# Mutating a minibinder against an ArsR family regulator

The target is an ArsR family transcriptional regulator from Pseudomonadota.

Target sequence: MSDLDAIDLRILRVMQSDARISNVELAEQVGLSQSPCLRRVRKLQDLGVIANHVTLLDQNAVGLPVSVFLHVSLERQVEDALRTFEAAVAGWPEVMECYLMTGDADYMLRVVAADLAAYERFLMDQLTRVPGVASIRSSFALKQVVYKTALPL

Starting minibinder sequence: GGIYQKPIKAPVSSDSGEEAFAIILEYDEDKNRLSVNLNFKLLKDREMNKKAFHTAMEILEILLKEYGEKAEFVLNIKV

A model of the two together, with the target as the first chain:
């Protein structure tokens, strides 16, 4: 893990930008023949450095244009309350991310929805019903200025 | 900077006996932030919660449509 060499990093940089790249083209771009390139890619997968392959979707194009960033505070920040909240959140497909935070709020979430009516239903039927939730602050994303999945290698 | 508030619904009694409002619009001049504040603790049944919540969301939708990039908009809920 700690000893990725320069060729490994070049492979990872290319693959983060073009996951459909053929092994032939990848090898050419990183300065390897095909067999050594394939072995390095398999190594990086086996080590879990290459974690997954996914397709990214445009939220607007699939009818989920609303993004909301939530800060949630619990009545008491105790282990039992944290587990209860986290267990509930794990079952909600609208929640794209959930982080236990330092600072004034306990959790930060990103929620996607089709419209404000759908977000209203999520809050009313799900989030506000979780035992131990004291307050919720919703900030609505007006413009996605940057969104990246490629790590800066 | 000032903080300006406008209650939207008639006052409801709180457990402490203080006058309270289920929905309060708040403008924080320093932050250029308009907040819709909703307090579920002051509402005594689920139908009142649904109505207040829907009203708060309608207000928020209007504000986002008319002023979306002119100010920050926040919905705060006390449960």
């Amino acid at each position: 893990m700690s000893d990725l060499d320069a060729i490994d990093l070049r492979i990872l940089r290319v693959m983060q930008s073009d996951a459909r790249i053929s092994n032939v083209e990848l090898a050419e771009q990183v300065g390897l023949s095909q067999s050594p390139c394939l072995r390095r890619v398999r190594k990086l997968q086996d080590l879990g450095v290459i974690a997954n392959h996914v397709t990214l979707l445009d939220q607007n194009a699939v009818g989920l244009p609303v993004s909301v960033f939530l800060h949630v505070s619990l009545e008491r920040q105790v282990e039992d309350a944290l587990r209860t909240f986290e267990a509930a959140v794990a079952g909600w497909p609208e929640v794209m991310e959930c982080y236990l935070m330092t600072g004034d709020a306990d959790y930060m979430l990103r929620v996607v929805a089709a419209d404000l009516a759908a977000y209203e239903r999520f809050l009313m039927d799900q989030l506000t019903r979780v035992p131990g939730v004291a307050s919720i602050r919703s900030s609505f994303a007006l413009k996605q200025v940057v969104y990246k999945t490629a790590l800066p290698l | 900077g000032g903080i300006y508030q406008k209650p939207i619904k008639a006052p409801v009694s709180s457990d402490s006996g203080e006058e309270a409002f289920a929905i309060i619009l708040e403008y924080d001049e320093d932050k250029n932030r308009l907040s819709v504040n909703l307090n579920f603790k002051l509402l005594k049944d689920r139908e009142m919660n649904k109505k207040a919540f829907h009203t708060a969301m309608e207000i928020l939708e209007i504000l986002l449509k008319e002023y979306g990039e002119k100010a920050e908009f926040v919905l705060n809920i006390k449960v």

Every structure and binding outcome described here is computed rather than measured.

## Round 1: K50R+F53L

The K50R+F53L variant is predicted to be a far better binder than the starting design, and both mutations carry forward. In the binder's helix, K50 only grazes the target, whereas R50 rests against target M124 and forms a salt bridge with D125. L53 keeps the phenylalanine's contacts with target E120, L123 and M124, and its smaller side chain may fit them more comfortably. Neither mutation can take sole credit.

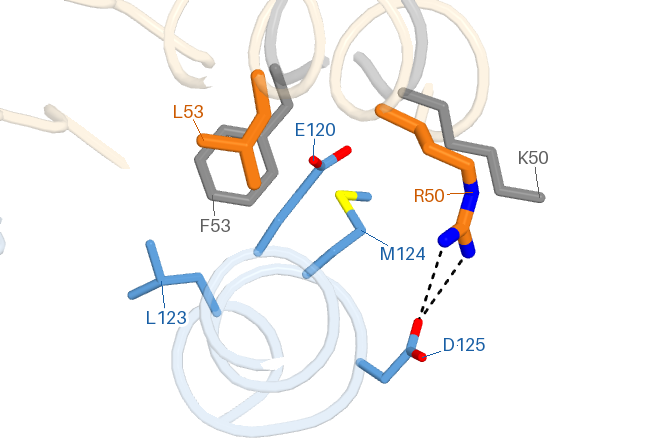
F53L and K50R, with old side chains gray, new ones orange, and target E120, L123, M124 and D125 blue. These views use one predicted model apiece and draw its polar contacts as dashes; the text follows the consensus of the predictions, so the two can differ.

## Round 2: M57V+I77Y

For M57V+I77Y, the modelled interface binds far worse, and the pair is dropped. Helix residue 57 still meets target L116 and E120. In binder strand 4, residue 77 keeps its backbone hydrogen bond to target I136 but trades contact with L123 for T128 and I136. Tyrosine may be too bulky here, or valine may suit the helix poorly.

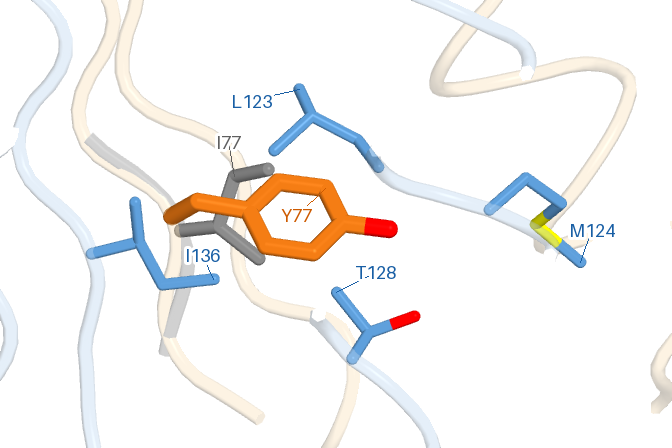
I77Y with target L123, M124, T128 and I136.

## Round 3: R33Y+H54K+F73I+I77Q

Here R33Y+H54K+F73I+I77Q sharply lowers predicted binding and is discarded. The variant cannot be placed reliably on the target, so its contacts are unknown. Beforehand, binder R33 lies near the like charge of target R137, F73 hardly engages, H54 hydrogen-bonds to target E120, and I77 leans on target L123. Losing either of the last two interactions could plausibly hurt.

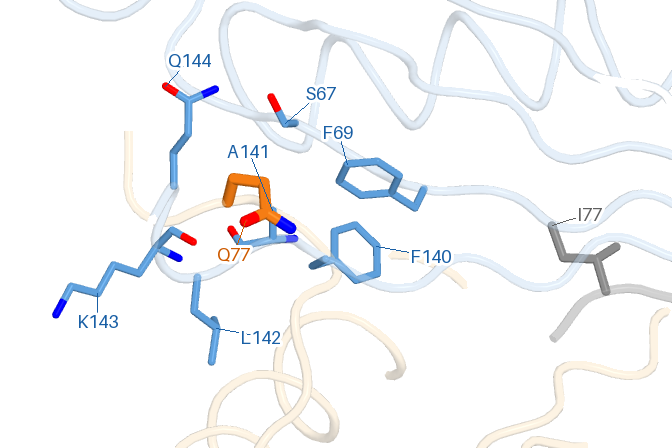
I77Q, with the variant laid onto the earlier design's pose, near target S67, F69, F140 and L142.

## Round 4: E61R

Following E61R, the complex is predicted to be about equally stable, so E61 stays. Both side chains reach from the helix to target L116, and binder L64 gains a contact with that leucine. The indifference to charge suggests that position 61 contributes through the hydrocarbon part of its side chain.

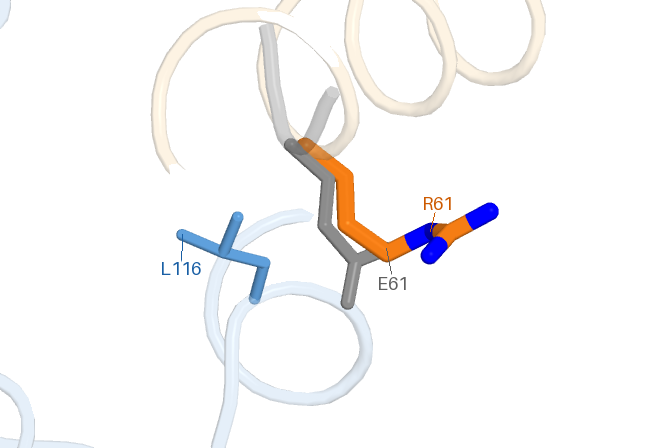
E61R beside target L116.

## Round 5: S14E+N49K+M57I+I59L

The S14E+N49K+M57I+I59L variant looks, in prediction, like neither a better nor a worse binder than the best design so far, and is set aside. Binder positions 14 and 59 make no lasting target contact, and 49 only brushes target M124. I57 covers target L116 and E120 as methionine does, so a branched hydrophobic side chain seems acceptable there.

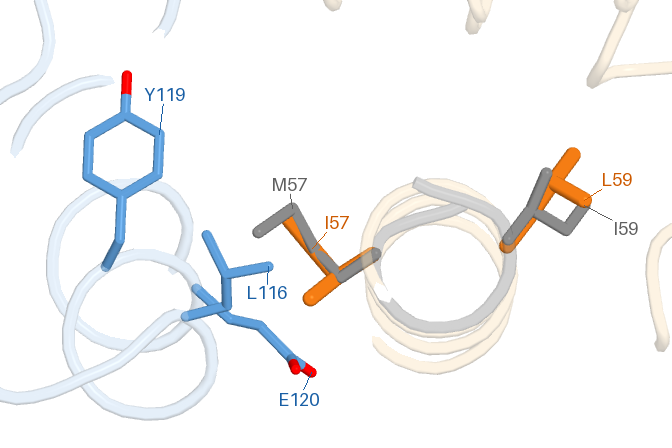
M57I and I59L with target L116, Y119 and E120.

## Round 6: F40T+L75M

For F40T+L75M, the computed interface binds much worse, and neither mutation is kept. Binder loop residue F40 lies against target M124 and T128, and the small, polar threonine loses both. On strand 4, M75 retains the backbone bond to target S138 and the contact with F140, while also pressing on S138. The lost aromatic packing is a likely cause, though it is not isolated.

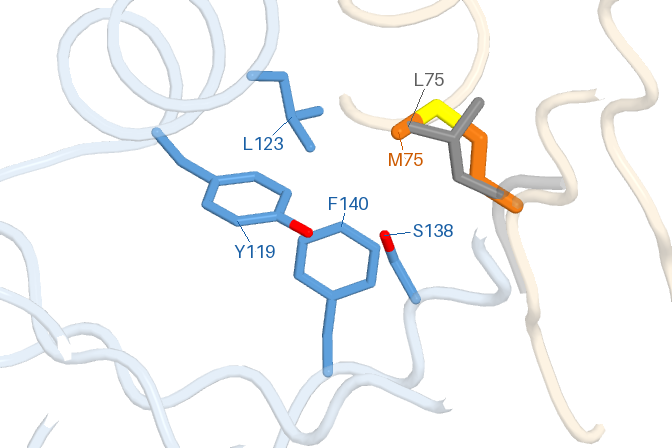
L75M with target Y119, L123, S138 and F140.

## Round 7: V74F

Here V74F keeps predicted binding steady, and V74 remains. The valine on strand 4 touches target R137, and phenylalanine extends to S139 as well. Both neighbors are polar, which may explain why extra hydrophobic surface earns little.

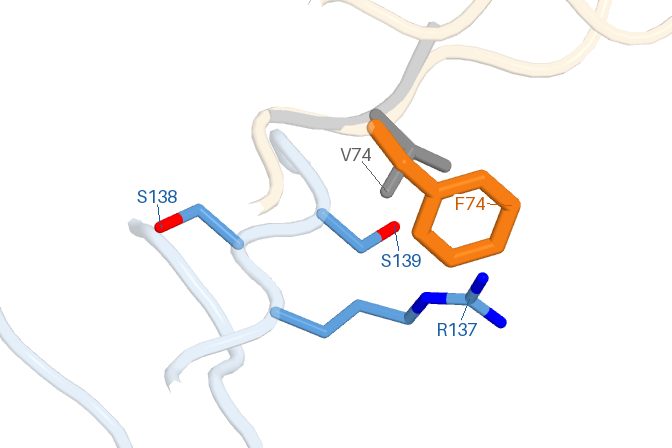
V74F beside target R137, S138 and S139.

## Round 8: G68M

Following G68M, the modelled complex is far less stable, so glycine stays. G68, in the binder's helix, scarcely reaches target loop residue L142, while methionine sits against it. A new contact need not be a benefit: the side chain may crowd this spot, or the backbone may need a shape that glycine adopts more easily.

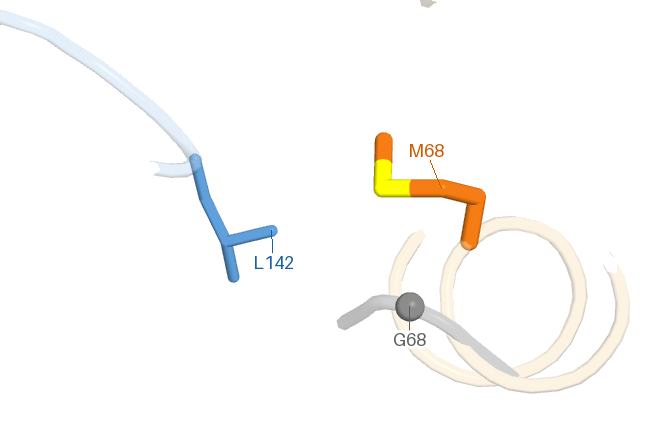
G68M beside target L142.

## Round 9: F73V

The F73V variant is predicted to be a better binder than the best design so far and carries forward. Either residue at this strand 4 position only skims target S138 and F140, so direct contacts do not explain the gain. Binder L64 now meets target L116, hinting that the helix settles differently, but the same contact brings no gain in round 4.

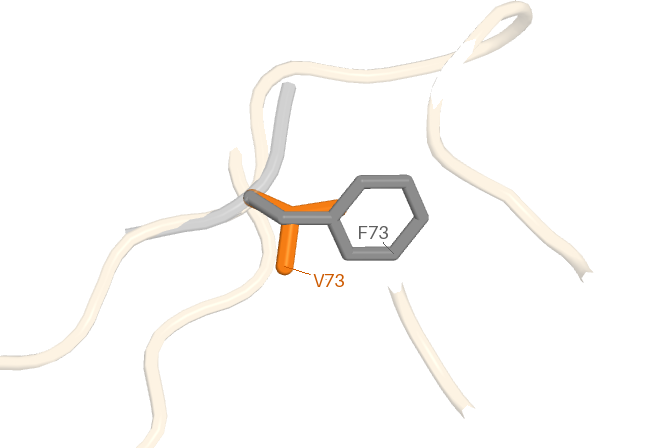
F73V, with no target residue close enough to draw.

## Round 10: R46I+R50M+L75Q+I77M

For R46I+R50M+L75Q+I77M, the interface is expected to bind worse, and the set is dropped. In the helix, I46 removes a positive charge near target R129 but gives up packing against M124 and R129. M50 still touches target M124 but cannot form the salt bridge to D125. Q75 and M77 preserve their backbone bonds to target S138 and I136. Weaker helix contacts or the polar glutamine could be responsible.

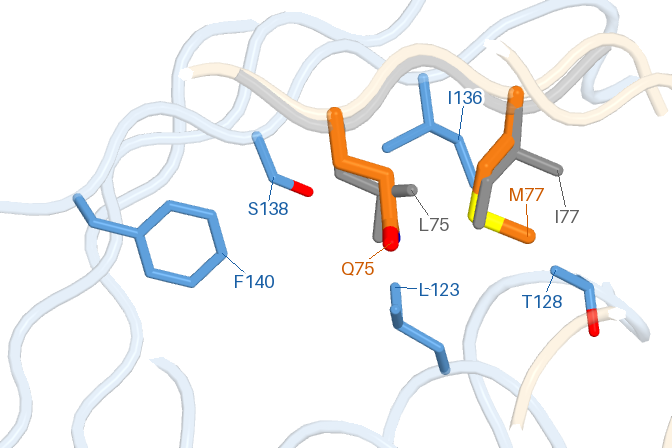
I77M and L75Q with target L123, I136, S138 and F140.

## Round 11: K78R

Here K78R greatly lowers computed binding and is not adopted. Both side chains on strand 4 are positive and make only glancing contact with target A134 and S135. Elsewhere, binder F40 loses target T128 and R46 loses M124, while binder L42, M57 and L60 gain contacts. This suggests a shifted pose, but does not explain so large a drop.

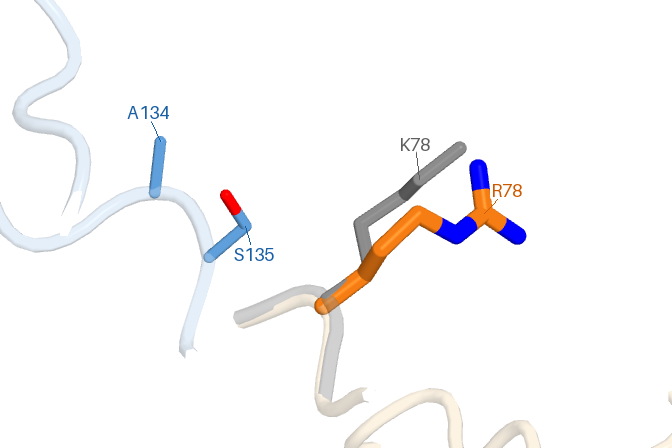
K78R near target A134 and S135.

## Round 12: R50K+V79L

Following R50K+V79L, the predicted complex is about as stable as before, and the best design so far stands. K50 keeps target M124 but loses the D125 salt bridge. At the binder's C terminus, L79 adds packing against target A134 and I136 to that with T128 and V133. The two effects may cancel, or both may be small.

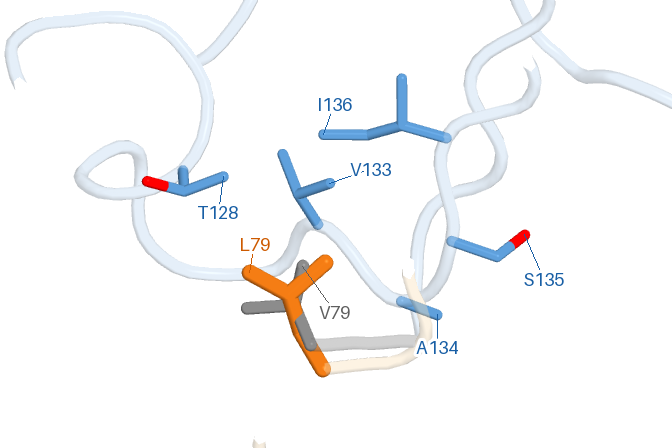
V79L with target T128, V133, A134 and I136.

## Round 13: L34I

The L34I variant is modelled as neither a stronger nor a weaker binder, so L34 stays. Neither isomer makes steady target contact from strand 3, and their similar size and hydrophobicity probably leave the fold undisturbed.

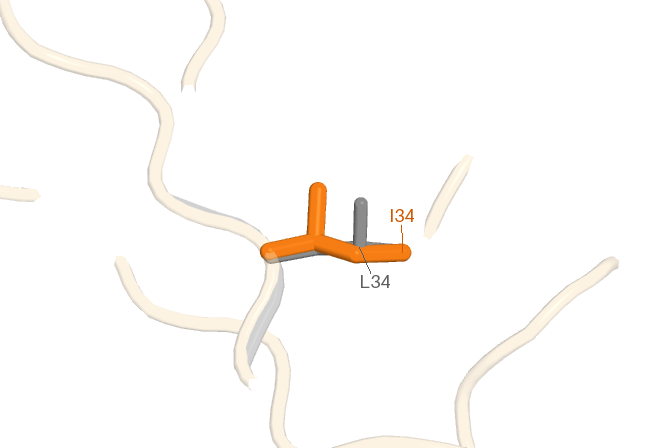
L34I, with no target residue near enough to show.

## Round 14: F21D+N49K+K78R+V79L

For F21D+N49K+K78R+V79L, the interface is predicted to bind better, and all four mutations carry forward. Binder loop position 21 has no steady target contact before or after, while K49 and R78 merely graze target M124 and A134, respectively. L79 keeps valine's contacts with target T128 and V133 and its backbone bond to A134, and adds packing against A134.

The contacts do not reveal which mutation helps. K78R is costly alone in round 11, so its effect appears to depend on the surrounding sequence.

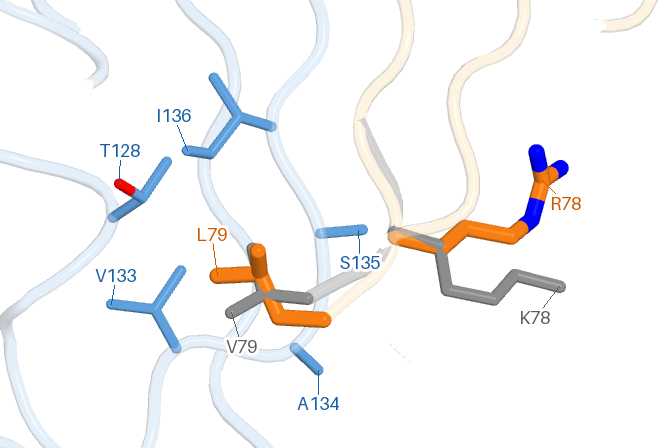
V79L and K78R with target T128, V133, A134 and S135.

## Round 15: R78K

Here R78K leaves predicted binding steady, and R78 is retained. Either residue only brushes target A134. This single reversal suggests that arginine is not needed for the previous round's gain.

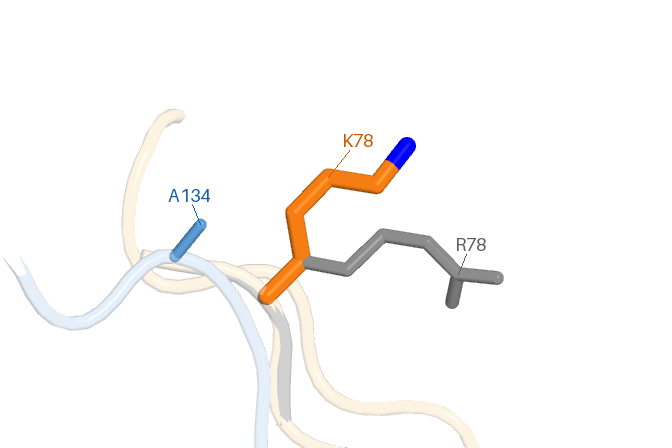
R78K near target A134.

## Round 16: L34I

Following L34I, the computed complex is again about equally stable, and leucine remains. Binder position 34 still makes no lasting target contact, consistent with its tolerating this swap in both backgrounds.

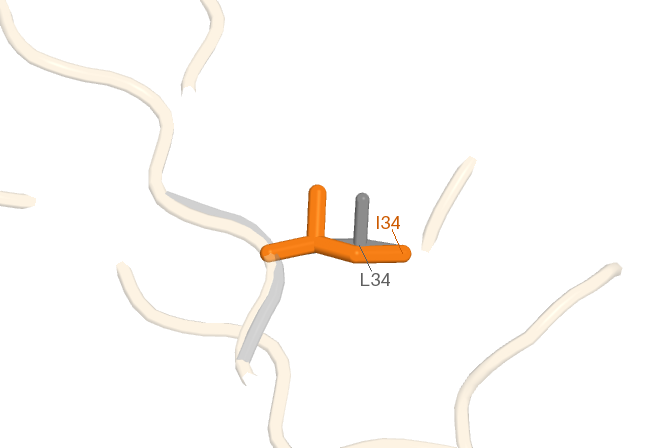
L34I, with no target residue within drawing range.

## Round 17: R46H

The R46H variant looks, by prediction, no better or worse than the best design so far, which keeps R46. Histidine holds on to target M124 but loses the D125 salt bridge and the R129 contact, and binder N76 stops packing against target R137. Relief from repulsion by target R129 may offset these losses, or binder R50 may be partner enough for D125.

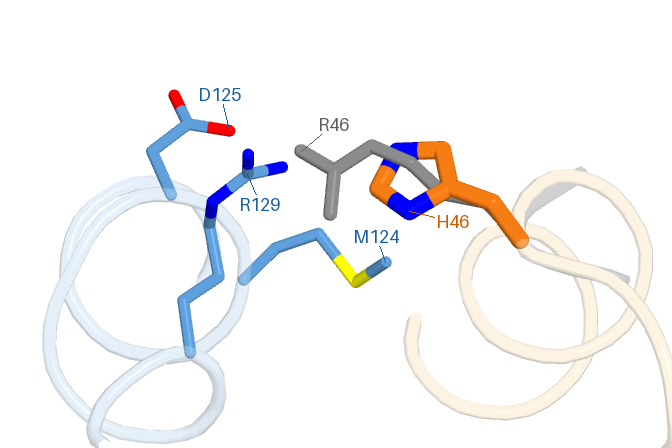
R46H with target M124, D125 and R129.

## Round 18: R50K+L79V

For R50K+L79V, the modelled interface binds no differently, and the pair is set aside. K50 again loses the salt bridge to target D125, while binder R46 gains a hydrogen bond to the backbone of target M124. V79 matches leucine's contacts with target T128, V133 and A134. Together with round 12, this hints that F53L matters more than K50R in round 1, although neither is tested alone.

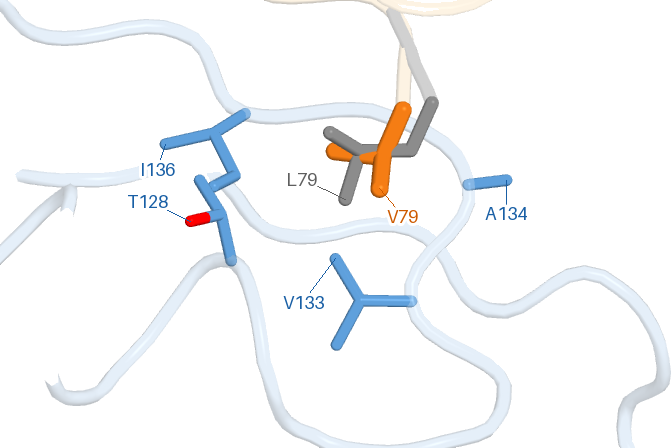
L79V with target T128, V133, A134 and I136.

## Round 19: K49D+L53H+V74H+R78W

Here K49D+L53H+V74H+R78W steeply lowers predicted binding and is discarded. H53 keeps leucine's neighbors but puts a polar ring against hydrophobic target L123 and M124. D49, still only grazing M124, brings negative charge toward an acidic target helix, and binder R46 loses its salt bridge to D125. These changes may outweigh the new hydrogen bond from H74 to target S139 and the contact of W78 with target S135, but their shares cannot be separated.

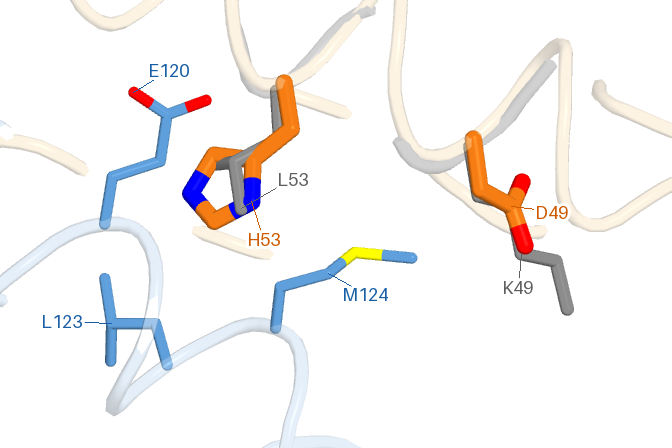
L53H and K49D with target E120, L123 and M124.

## What this target wants from a binder

The best design overall comes from round 14 and is predicted to bind far better than the start, with a confidently modelled interface. It carries F21D+N49K+K50R+F53L+F73V+K78R+V79L.

Final sequence: GGIYQKPIKAPVSSDSGEEADAIILEYDEDKNRLSVNLNFKLLKDREMKRKALHTAMEILEILLKEYGEKAEVVLNIRL

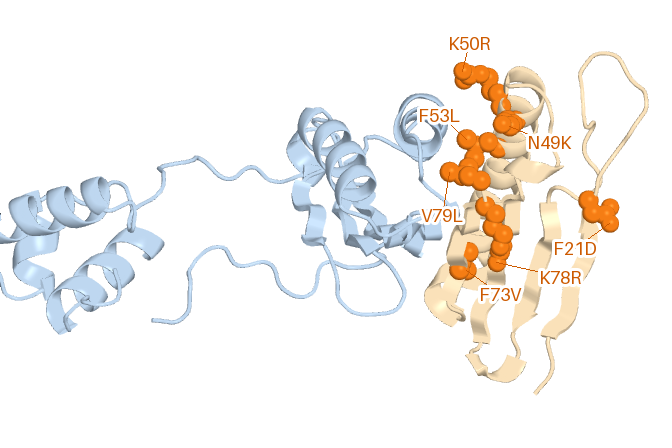
The final complex, with the target pale blue, the binder pale orange and side chains that differ from the start as orange spheres.

The predictions favor a binder helix that covers target L116, E120, L123 and M124, with leucine at 53 and methionine or isoleucine at 57. Binder H54 hydrogen-bonds to target E120, L60 and L64 cover target F140, and the aromatic F40 rests on target T128. Binder R46 and R50 pair with target D125, though either seems replaceable while the other remains.

They also favor backbone pairing from binder positions 75, 77 and 79 to target S138, I136 and A134. The preferred side chains are aliphatic: leucine at 75, isoleucine at 77, and leucine or valine at 79. Nearby, valine is favored over phenylalanine at 73, and glycine over methionine at 68.

On the weaker evidence of combined mutations, the predictions argue against polar residues at binder positions 40, 53, 75 and 77. Extra contacts alone do not reliably improve predicted binding, and even a conservative swap such as K78R needs checking in each new background.